# Shaping a nanobody against a DUF6673 protein

The target is a DUF6673 domain-containing protein, or possibly one domain of it. Its site is mostly helical, with hydrophobic side chains alongside a cluster of glutamates.

Target sequence: MNIFDKEFAFSSLNANDIERLEQAKAKLEKAEEAERQRAQQTPNMSYAEGIRGQCRIVEAFVDDVLGEGSAAALGLDGNDLGKALTVMTELTRAANQEKQKFDPSLLAPQLNREQRRKAKRRRHHG

Starting nanobody (VHH): QVQLVESGGGSVQAGGSLRLSCAASGSNIKVYIMGWYRQAPGKQRELVAAILRYGVTDYADFVKGRFTISRDNAKNTVYLQMNSLKPEDTAVYYCKALVLRLSRGASPSIYWGQGTQVTVSS

Backbone model:
């Protein structure tokens, strides 16, 4: 998978990579709840610290999906939420676009329905 | 489609109050930053107040405790309570939001409302 001219060992057609993505999404949801609680327990939290808290969550998601150090390799430094969200969106876009290229309904019209269902174990896994 | 729907602008006498509202509409969205900006004639657009997803706020110095920003995440709505209004608060007020669409191929984008006029008479 290529993101901003850097290559990462991730494929939306790899079962282990998709399982890692789903685990990263679940971890992201837990981290967002923890940040909500942290903000509630810190009524004098600065706006900058609030930004850093959200960056931390998004950058951890990037590392969980693409491998440790990937967020830093993509130029994320924990201080720029707009850039962090852009990286996360490019990851999602690249994974989705790769999945569409290998949709069996688009690539194998010559297979009959019976052979397609038997041979296909869902060519794209969501 | 993501749209920002503003309400609550209008005319008021100095010392009065107004409450602005802005709702981000759209399915499968997560709104990170919401805020209010204003632009008076001949001036650049300037931040009034911003609020992060979990309630951390930032205010311009000219607010001086007169305005309060809040948000309702269930409705993806931001509010600006404007008290002790002064003639120099007269401007077009714009809602801004940083929105992440959760659908496939979505990107984070900045959205602006169309603006609502606030006029404060002496």
């Amino acid at each position: 998978m290529n993101i901003f001219d850097k290559e990462f060992a991730f494929s939306s057609l790899n079962a282990n990579d998709i399982e890692r993505l789903e685990q990263a999404k679940a971890k992201l949801e837990k981290a967002e709840e923890a940040e909500r609680q942290r903000a509630q327990q810190t009524p004098n939290m600065s706006y900058a610290e609030g930004i850093r808290g959200q960056c931390r969550i998004v950058e951890a998601f990037v590392d969980d999906v693409l491998g440790e150090g990937s967020a830093a390799a993509l130029g994320l430094d924990g201080n720029d939420l707009g850039k962090a969200l852009t990286v996360m969106t490019e990851l999602t876009r690249a994974a989705n676009q790769e999945k569409q290229k290998f949709d069996p309904s688009l690539l194998a019209p010559q297979l009959n329905r019976e052979q397609r269902r038997k041979a296909k174990r869902r060519r794209h896994h969501g | 489609q993501v749209q920002l729907v503003e309400s609550g602008g209008g005319s008021v006498q100095a010392g009065g109050s107004l409450r602005l509202s802005c709702a981000a509409s759209g399915s499968n969205i997560k709104v990170y930053i919401m805020g209010w900006y204003r632009q008076a004639p001949g001036k650049q657009r300037e931040l009034v107040a911003a609020i992060l997803r979990y309630g951390v706020t930032d205010y311009a110095d000219f607010v001086k405790g007169r305005f309060t920003i809040s948000r309702d995440n269930a409705k993806n709505t931001v509010y600006l309570q404007m008290n002790s209004l002064k003639p120099e608060d007269t401007a077009v007020y714009y809602c801004k939001a940083l929105v992440l669409r959760l659908s496939r191929g979505a990107s984070p984008s900045i959205y602006w409302g169309q603006g609502t006029q606030v006029t404060v008479s002496s």

Numbering runs sequentially along each chain and follows no antibody scheme. All structures and effects on binding here are computed, and none has been checked by experiment.

At the start, the binder's CDR1 loop pairs K30 with target E32 and rests Y32 on target L85. CDR2 gathers around target Y47, while CDR3 lies along the helix bearing target L85 and T89. This is the first working design, which gives way only to a design predicted to be better.

## K30→H, L52→H and G105→D

What happens when all three loops change together?

Result: The design is far less likely to bind, by the model. Previously, K30 forms a salt bridge with target E32, L52 sits against target Y47, G50 and I51, and G105 grazes target R93. The new design cannot be placed reliably. Losing a charge pair and a hydrophobic contact may matter, but no single change can be blamed.

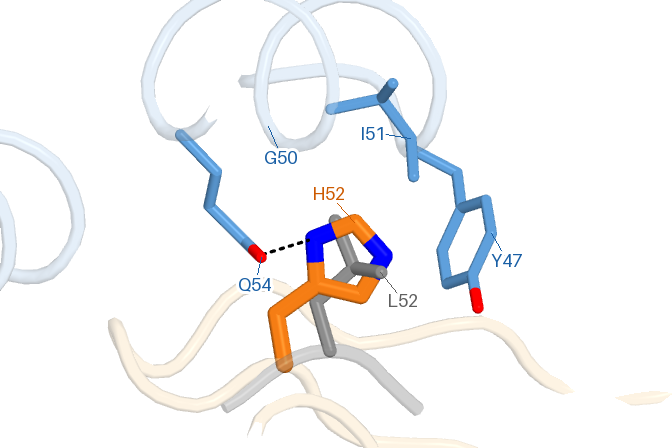
L52→H is shown with the old side chain in gray, the new in orange, and target Y47, G50, I51 and Q54 in blue. In every panel, a dashed line is a polar contact in that particular model; some don't hold up in repeat predictions, and the text doesn't count them.

## Y32→L

How does leucine compare with the tyrosine in CDR1?

Result: This change is predicted to be very harmful. Y32 leans on target L85, whereas the leucine version finds no dependable binding position. Hydrophobic character alone seems insufficient here, and the ring's size or shape may count.

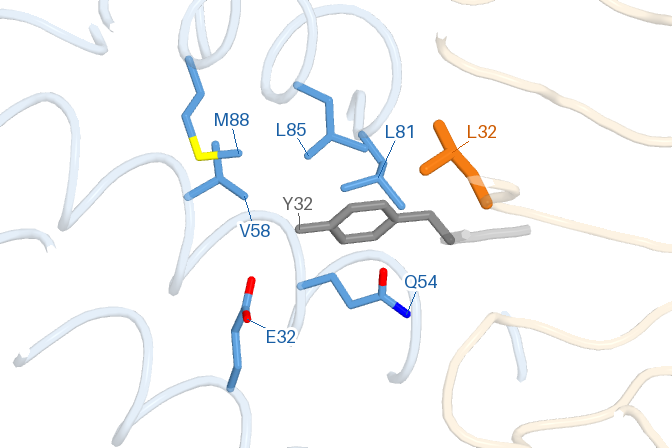
Y32→L appears with target E32, Q54, V58, L81, L85 and M88.

## P108→S

What if a proline in CDR3 becomes serine?

Result: The change is predicted to be helpful and enters the working design. Proline lies against target L85, T86 and T89; serine instead hydrogen-bonds to T86, and binder A106 gains contact with target T92. Either the new bond or a less constrained loop could account for the gain.

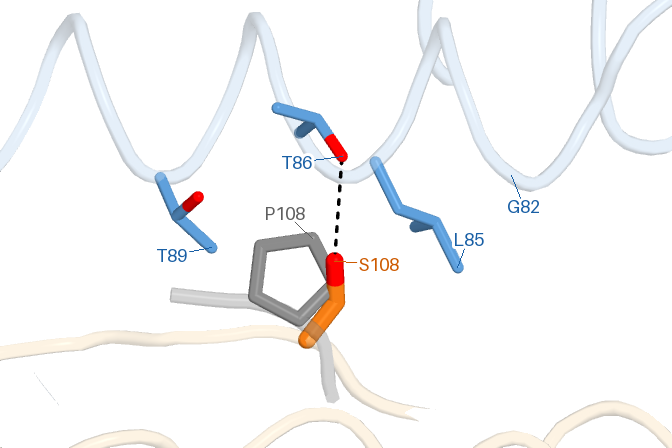
P108→S is drawn beside target G82, L85, T86 and T89.

## Y32→I

With S108 in place, how does isoleucine fare at position 32?

Result: By the model, binding becomes much less likely. Tyrosine rests against target L81 and L85, but isoleucine only brushes target Q54 and L81. Binder I33, A106 and S108 also lose contacts, although V56 gains one with target Y47. A short, branched side chain probably cannot fill the ring's space.

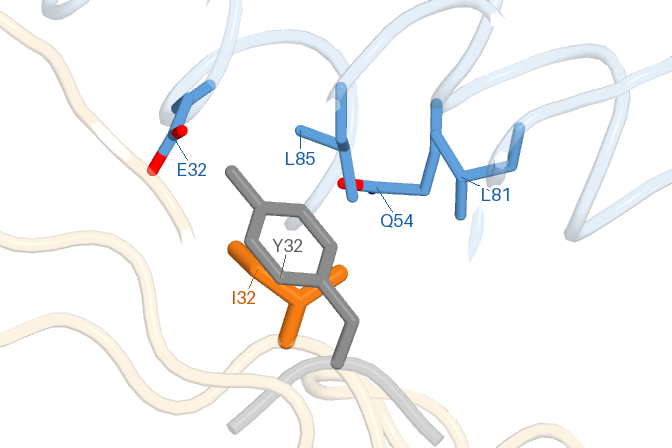
Target E32, Q54, L81 and L85 are shown around Y32→I.

## L102→F

What does an aromatic ring do at position 102?

Result: It is predicted to be harmful. L102 has no stable partner, and phenylalanine only skims target M88 and T92. Binder Y32 and Y54 gain hydrogen bonds to target E32, while S108 loses its bond to target T86. These mixed shifts do not clearly explain the decline.

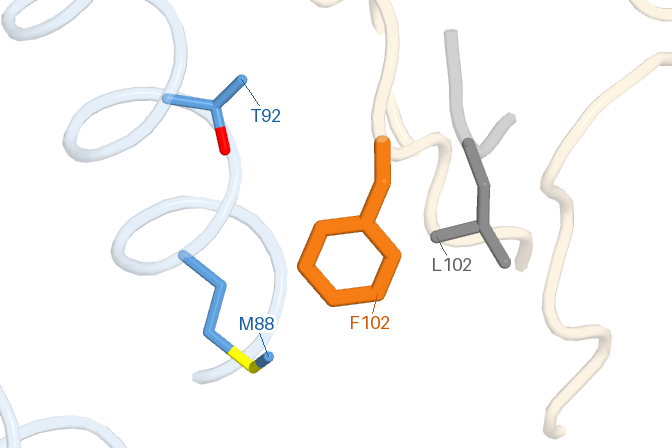
L102→F is shown with target M88 and T92.

## T57→R, D58→N and S103→G

Suppose CDR2 becomes more positive while CDR3 gains a glycine: what follows?

Result: The combination is predicted to be harmless but offers no clear gain, so the working design stays. Position 57 still grazes target Y47, and N58 lies against that ring as D58 does. Unlike the unengaged serine, G103 makes a backbone hydrogen bond to target N96. Binder R53 and Y54 also add contacts, while S108 loses its bond, so gains and losses may cancel.

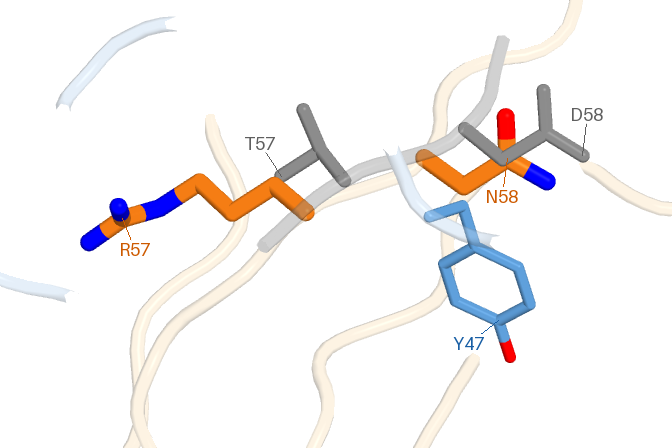
D58→N and T57→R appear beside target Y47.

## L98→Y

How does the interface respond to tyrosine at position 98?

Result: The model makes this design less likely to bind. Leucine meets target L85, whereas tyrosine meets target G82. Binder K30, Y32 and V56 gain contacts, but A106 and S108 lose theirs with target T92 and T86, suggesting that the larger side chain unsettles CDR3.

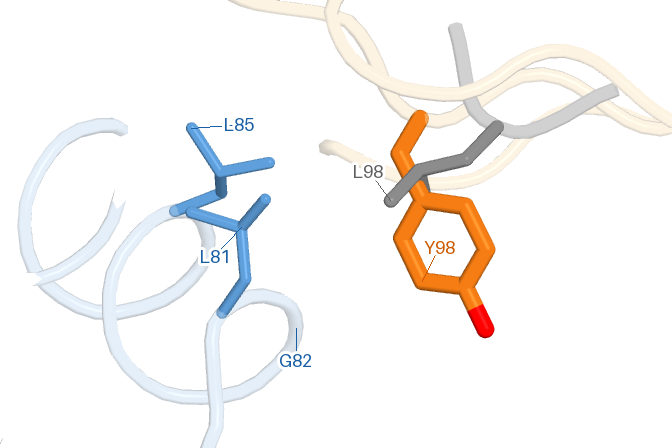
L98→Y is drawn with target L81, G82 and L85.

## Y54→N, L102→F and S103→G

What comes of joining asparagine at 54 to two changes already seen?

Result: Together they are predicted to be helpful, and all three enter the working design. Y54 rests on target E35 and R36. The smaller N54 fits against target E35, A39 and Q54, hydrogen-bonding to E35 and the backbone of target G50. G103 again bonds to target N96, while position 102 remains without a steady partner. Among other shifts, Y32 gains a hydrogen bond to target E32 and S108 loses its own to target T86.

The compact amide plausibly suits this polar patch, but its contribution is not isolated.

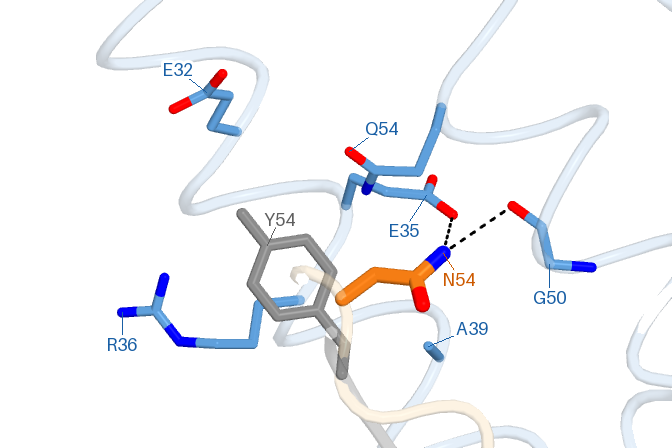
Y54→N appears among target E32, E35, R36, A39, G50 and Q54.

## L98→Q and L100→R

What if two CDR3 leucines become glutamine and arginine?

Result: The pair is predicted to be very harmful. Both leucines contact target L85, and L100 also reaches target T89. Afterward, no convincing arrangement of the complex emerges. Polar and charged groups are costly to bury against a leucine, which may explain the loss.

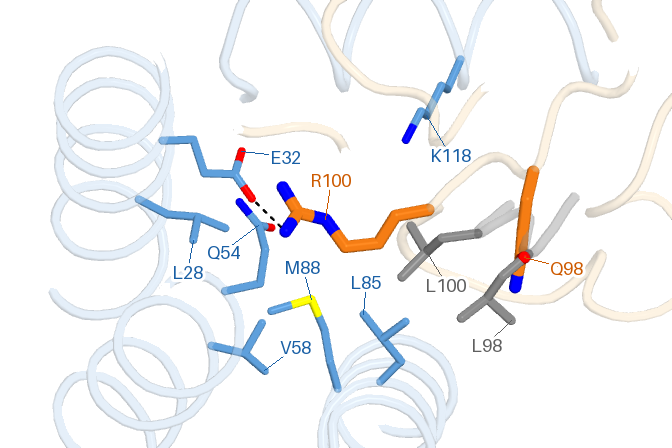
L100→R and L98→Q are shown with target L28, E32, Q54, V58, L85, M88 and K118.

## S108→D

How is a negative charge at position 108 received?

Result: Binding is far less likely, by the model. In the working design, serine makes only glancing contact with target L85, T86 and T89. With aspartate the binder's placement is uncertain, perhaps because a carboxylate would shed water against this partly hydrophobic surface with little in return.

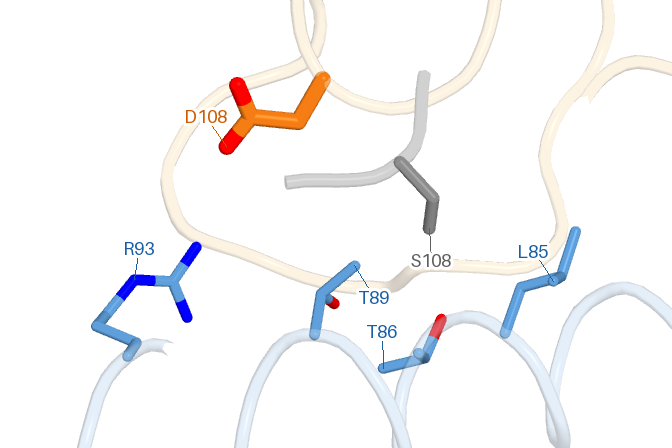
S108→D is laid onto the earlier design's pose, beside target L85, T86, T89 and R93.

## V56→L and L98→F

What is the effect of enlarging two hydrophobic side chains?

Result: The predicted effect is strongly harmful. V56 contacts target M45, Y47 and G50; leucine keeps M45 and G50 but trades Y47 for target A39. F98 retains leucine's contact with target L85, and S108 settles against target T89. Crowding is possible, but the contacts do not explain so large a drop.

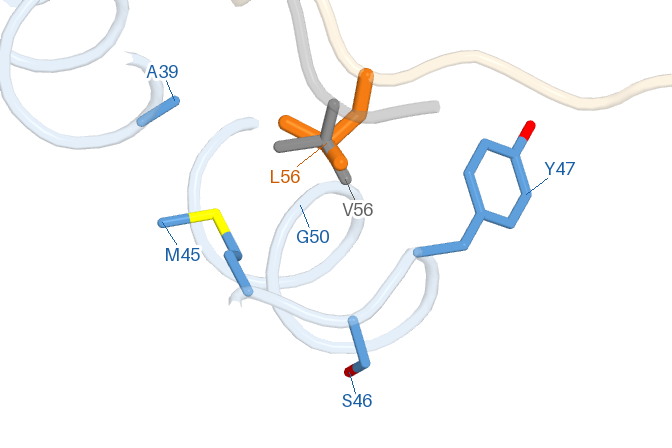
V56→L is drawn with target A39, M45, S46, Y47 and G50.

## R104→E and S108→L

What happens with a charge reversal at 104 and leucine at 108?

Result: This design is more likely to bind, by the model, and becomes the working design. R104 lies against target Q100, whereas glutamate only brushes target N96 and Q100. L108 sits against target L85 and T89, which serine merely grazes. Binder Y32 gains target M88 and R53 gains target E32, while K30, I33 and L98 lose some packing.

Better hydrophobic coverage by L108 is a reasonable explanation, though E104 may also contribute.

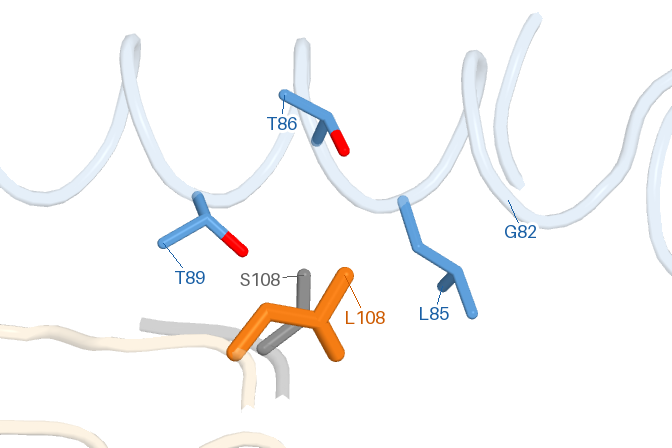
S108→L appears beside target G82, L85, T86 and T89.

## Y32→L with N54 and L108

How does leucine at 32 fare in this new setting?

Result: Once more, it is predicted to be very harmful. Y32 now hydrogen-bonds to target E32 and contacts target L85 and M88; leucine keeps only L85. Binder K30 also loses its salt bridge to target E29, and R53 its packing against target E32. Tyrosine appears to link the acidic and hydrophobic patches in a way leucine cannot.

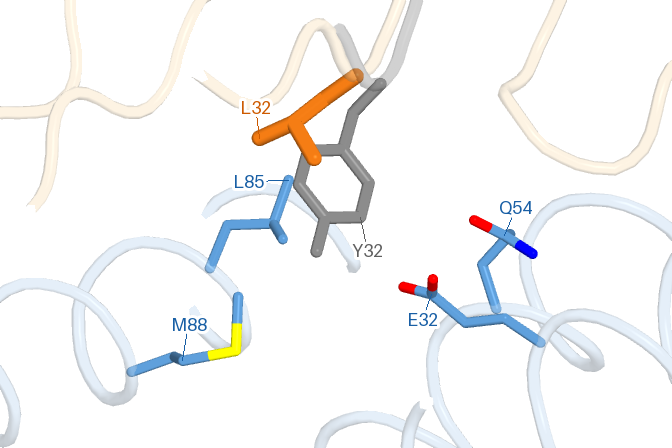
Y32→L is shown among target E32, Q54, L85 and M88.

## Y32→V, A50→N and R53→Q

What about valine at 32, accompanied by two amides in CDR2?

Result: The design is less likely to bind, according to the model. Of tyrosine's partners, valine retains only target L85. Position 50 grazes target Y47 before and after. Q53 gives up arginine's salt bridge to target E32 for faint contacts, and K30 loses its bridge to target E29. A looser hold on the acidic patch may be responsible.

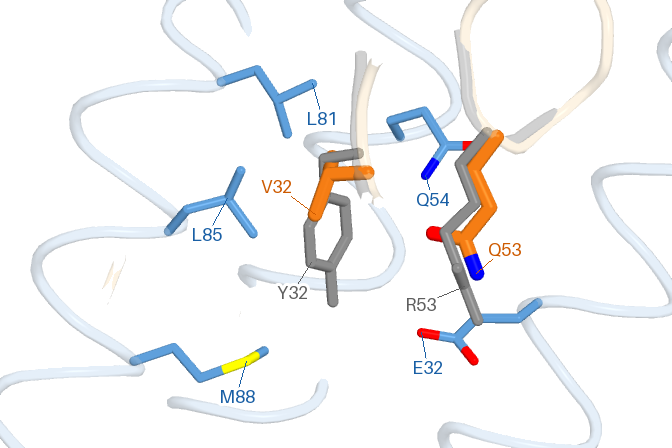
Y32→V and R53→Q appear with target E32, Q54, L81, L85 and M88.

## N54→E

What follows when the amide at 54 becomes a longer acid?

Result: The change is predicted to be harmful. Asparagine donates hydrogen bonds to target E35 and the target G50 backbone. Glutamate bonds to target Q54 instead and brings its negative charge close to E35. Repulsion is a likely cost, and binder K30, Y32 and R53 also lose interactions with the neighboring glutamates.

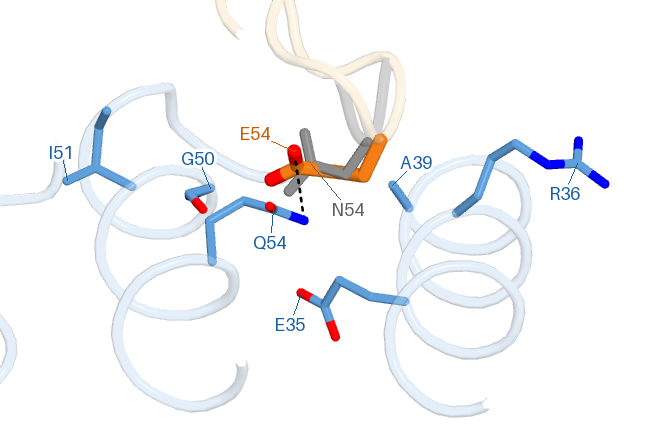
N54→E is drawn among target E35, R36, A39, G50, I51 and Q54.

## K30→Y and N54→Y

How do tyrosines at both 30 and 54 perform?

Result: By the model, this design is much less likely to bind. K30's salt bridges to target E29 and E32 give way to a hydrogen bond with E32. Y54 also bonds to E32 and lies on target E32, E35 and R36, but lacks asparagine's bonds. Binder Y32 loses its hold on target E32 and M88, so the new tyrosines may be displacing it.

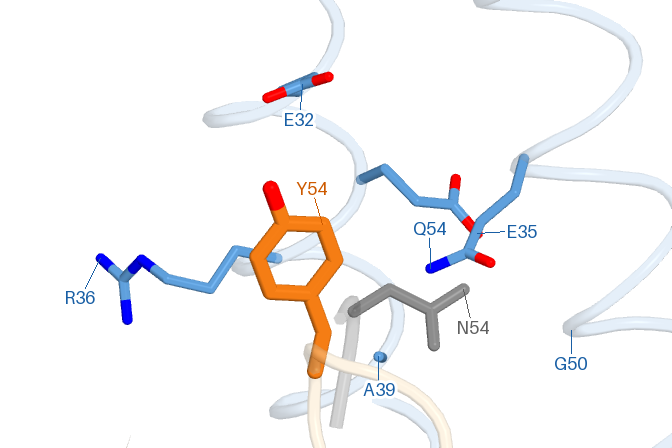
N54→Y is shown with target E32, E35, R36, A39, G50 and Q54.

## N54→F and F102→L

What if 54 takes phenylalanine while 102 returns to leucine?

Result: These changes are predicted to be harmful. F54 contacts target E32, E35, R36 and Q54, but its ring cannot supply asparagine's hydrogen bonds. Binder Y32 and R53 lose some packing, while A50 gains target Y47. Neither residue at 102 steadily engages the target, which points toward position 54 without proving it responsible.

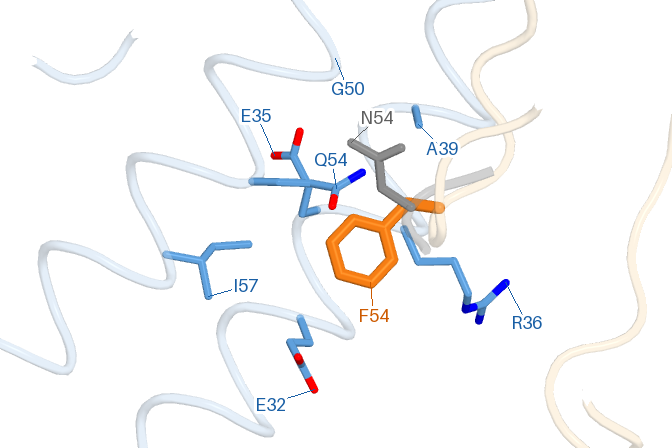
N54→F appears with target E32, E35, R36, A39, G50, Q54 and I57.

## The final design

The best design overall carries Y54→N, L102→F, S103→G, R104→E and P108→L, the last by way of serine. By the model, it is far more likely to bind than the starting nanobody, and its interface is predicted with confidence.

Final sequence: QVQLVESGGGSVQAGGSLRLSCAASGSNIKVYIMGWYRQAPGKQRELVAAILRNGVTDYADFVKGRFTISRDNAKNTVYLQMNSLKPEDTAVYYCKALVLRFGEGASLSIYWGQGTQVTVSS

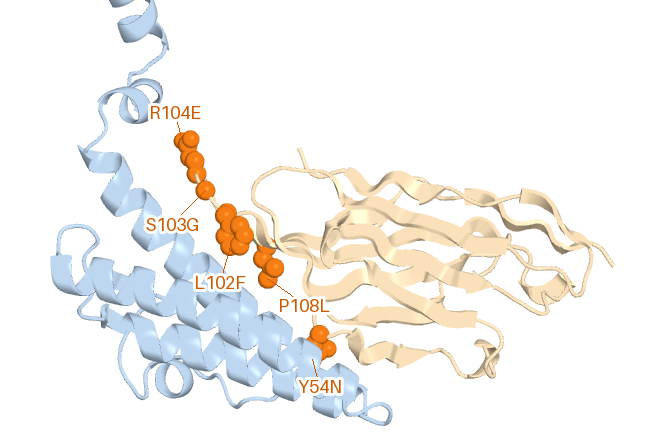
The whole final complex shows the target in pale blue, the binder in pale orange, and side chains that differ from the start as orange spheres.

## What this target wants

At the acidic patch, the predictions favor positive charges and hydrogen-bond donors: binder K30 for target E29 and E32, R53 for target E32, and a compact amide at 54 for target E35 and the G50 backbone. Tyrosine at binder position 32 has the clearest support, spanning target E32, L85 and M88.

Elsewhere, they favor moderately sized hydrophobic side chains: binder L52 and V56 around target Y47, which D58 also contacts, and L108 against target L85 and T89. The small binder residues G103 and A106 offer backbone hydrogen bonds to target N96 and R93, respectively. Several of these preferences rest on grouped changes or on contacts alone.

The predictions argue against aliphatic replacements for binder Y32, acids at 54 or 108, and tyrosine at 98. Less certainly, because the changes come in pairs, they also discourage rings at 54, extra bulk at 56 and 98, and polar replacements for L98 and L100.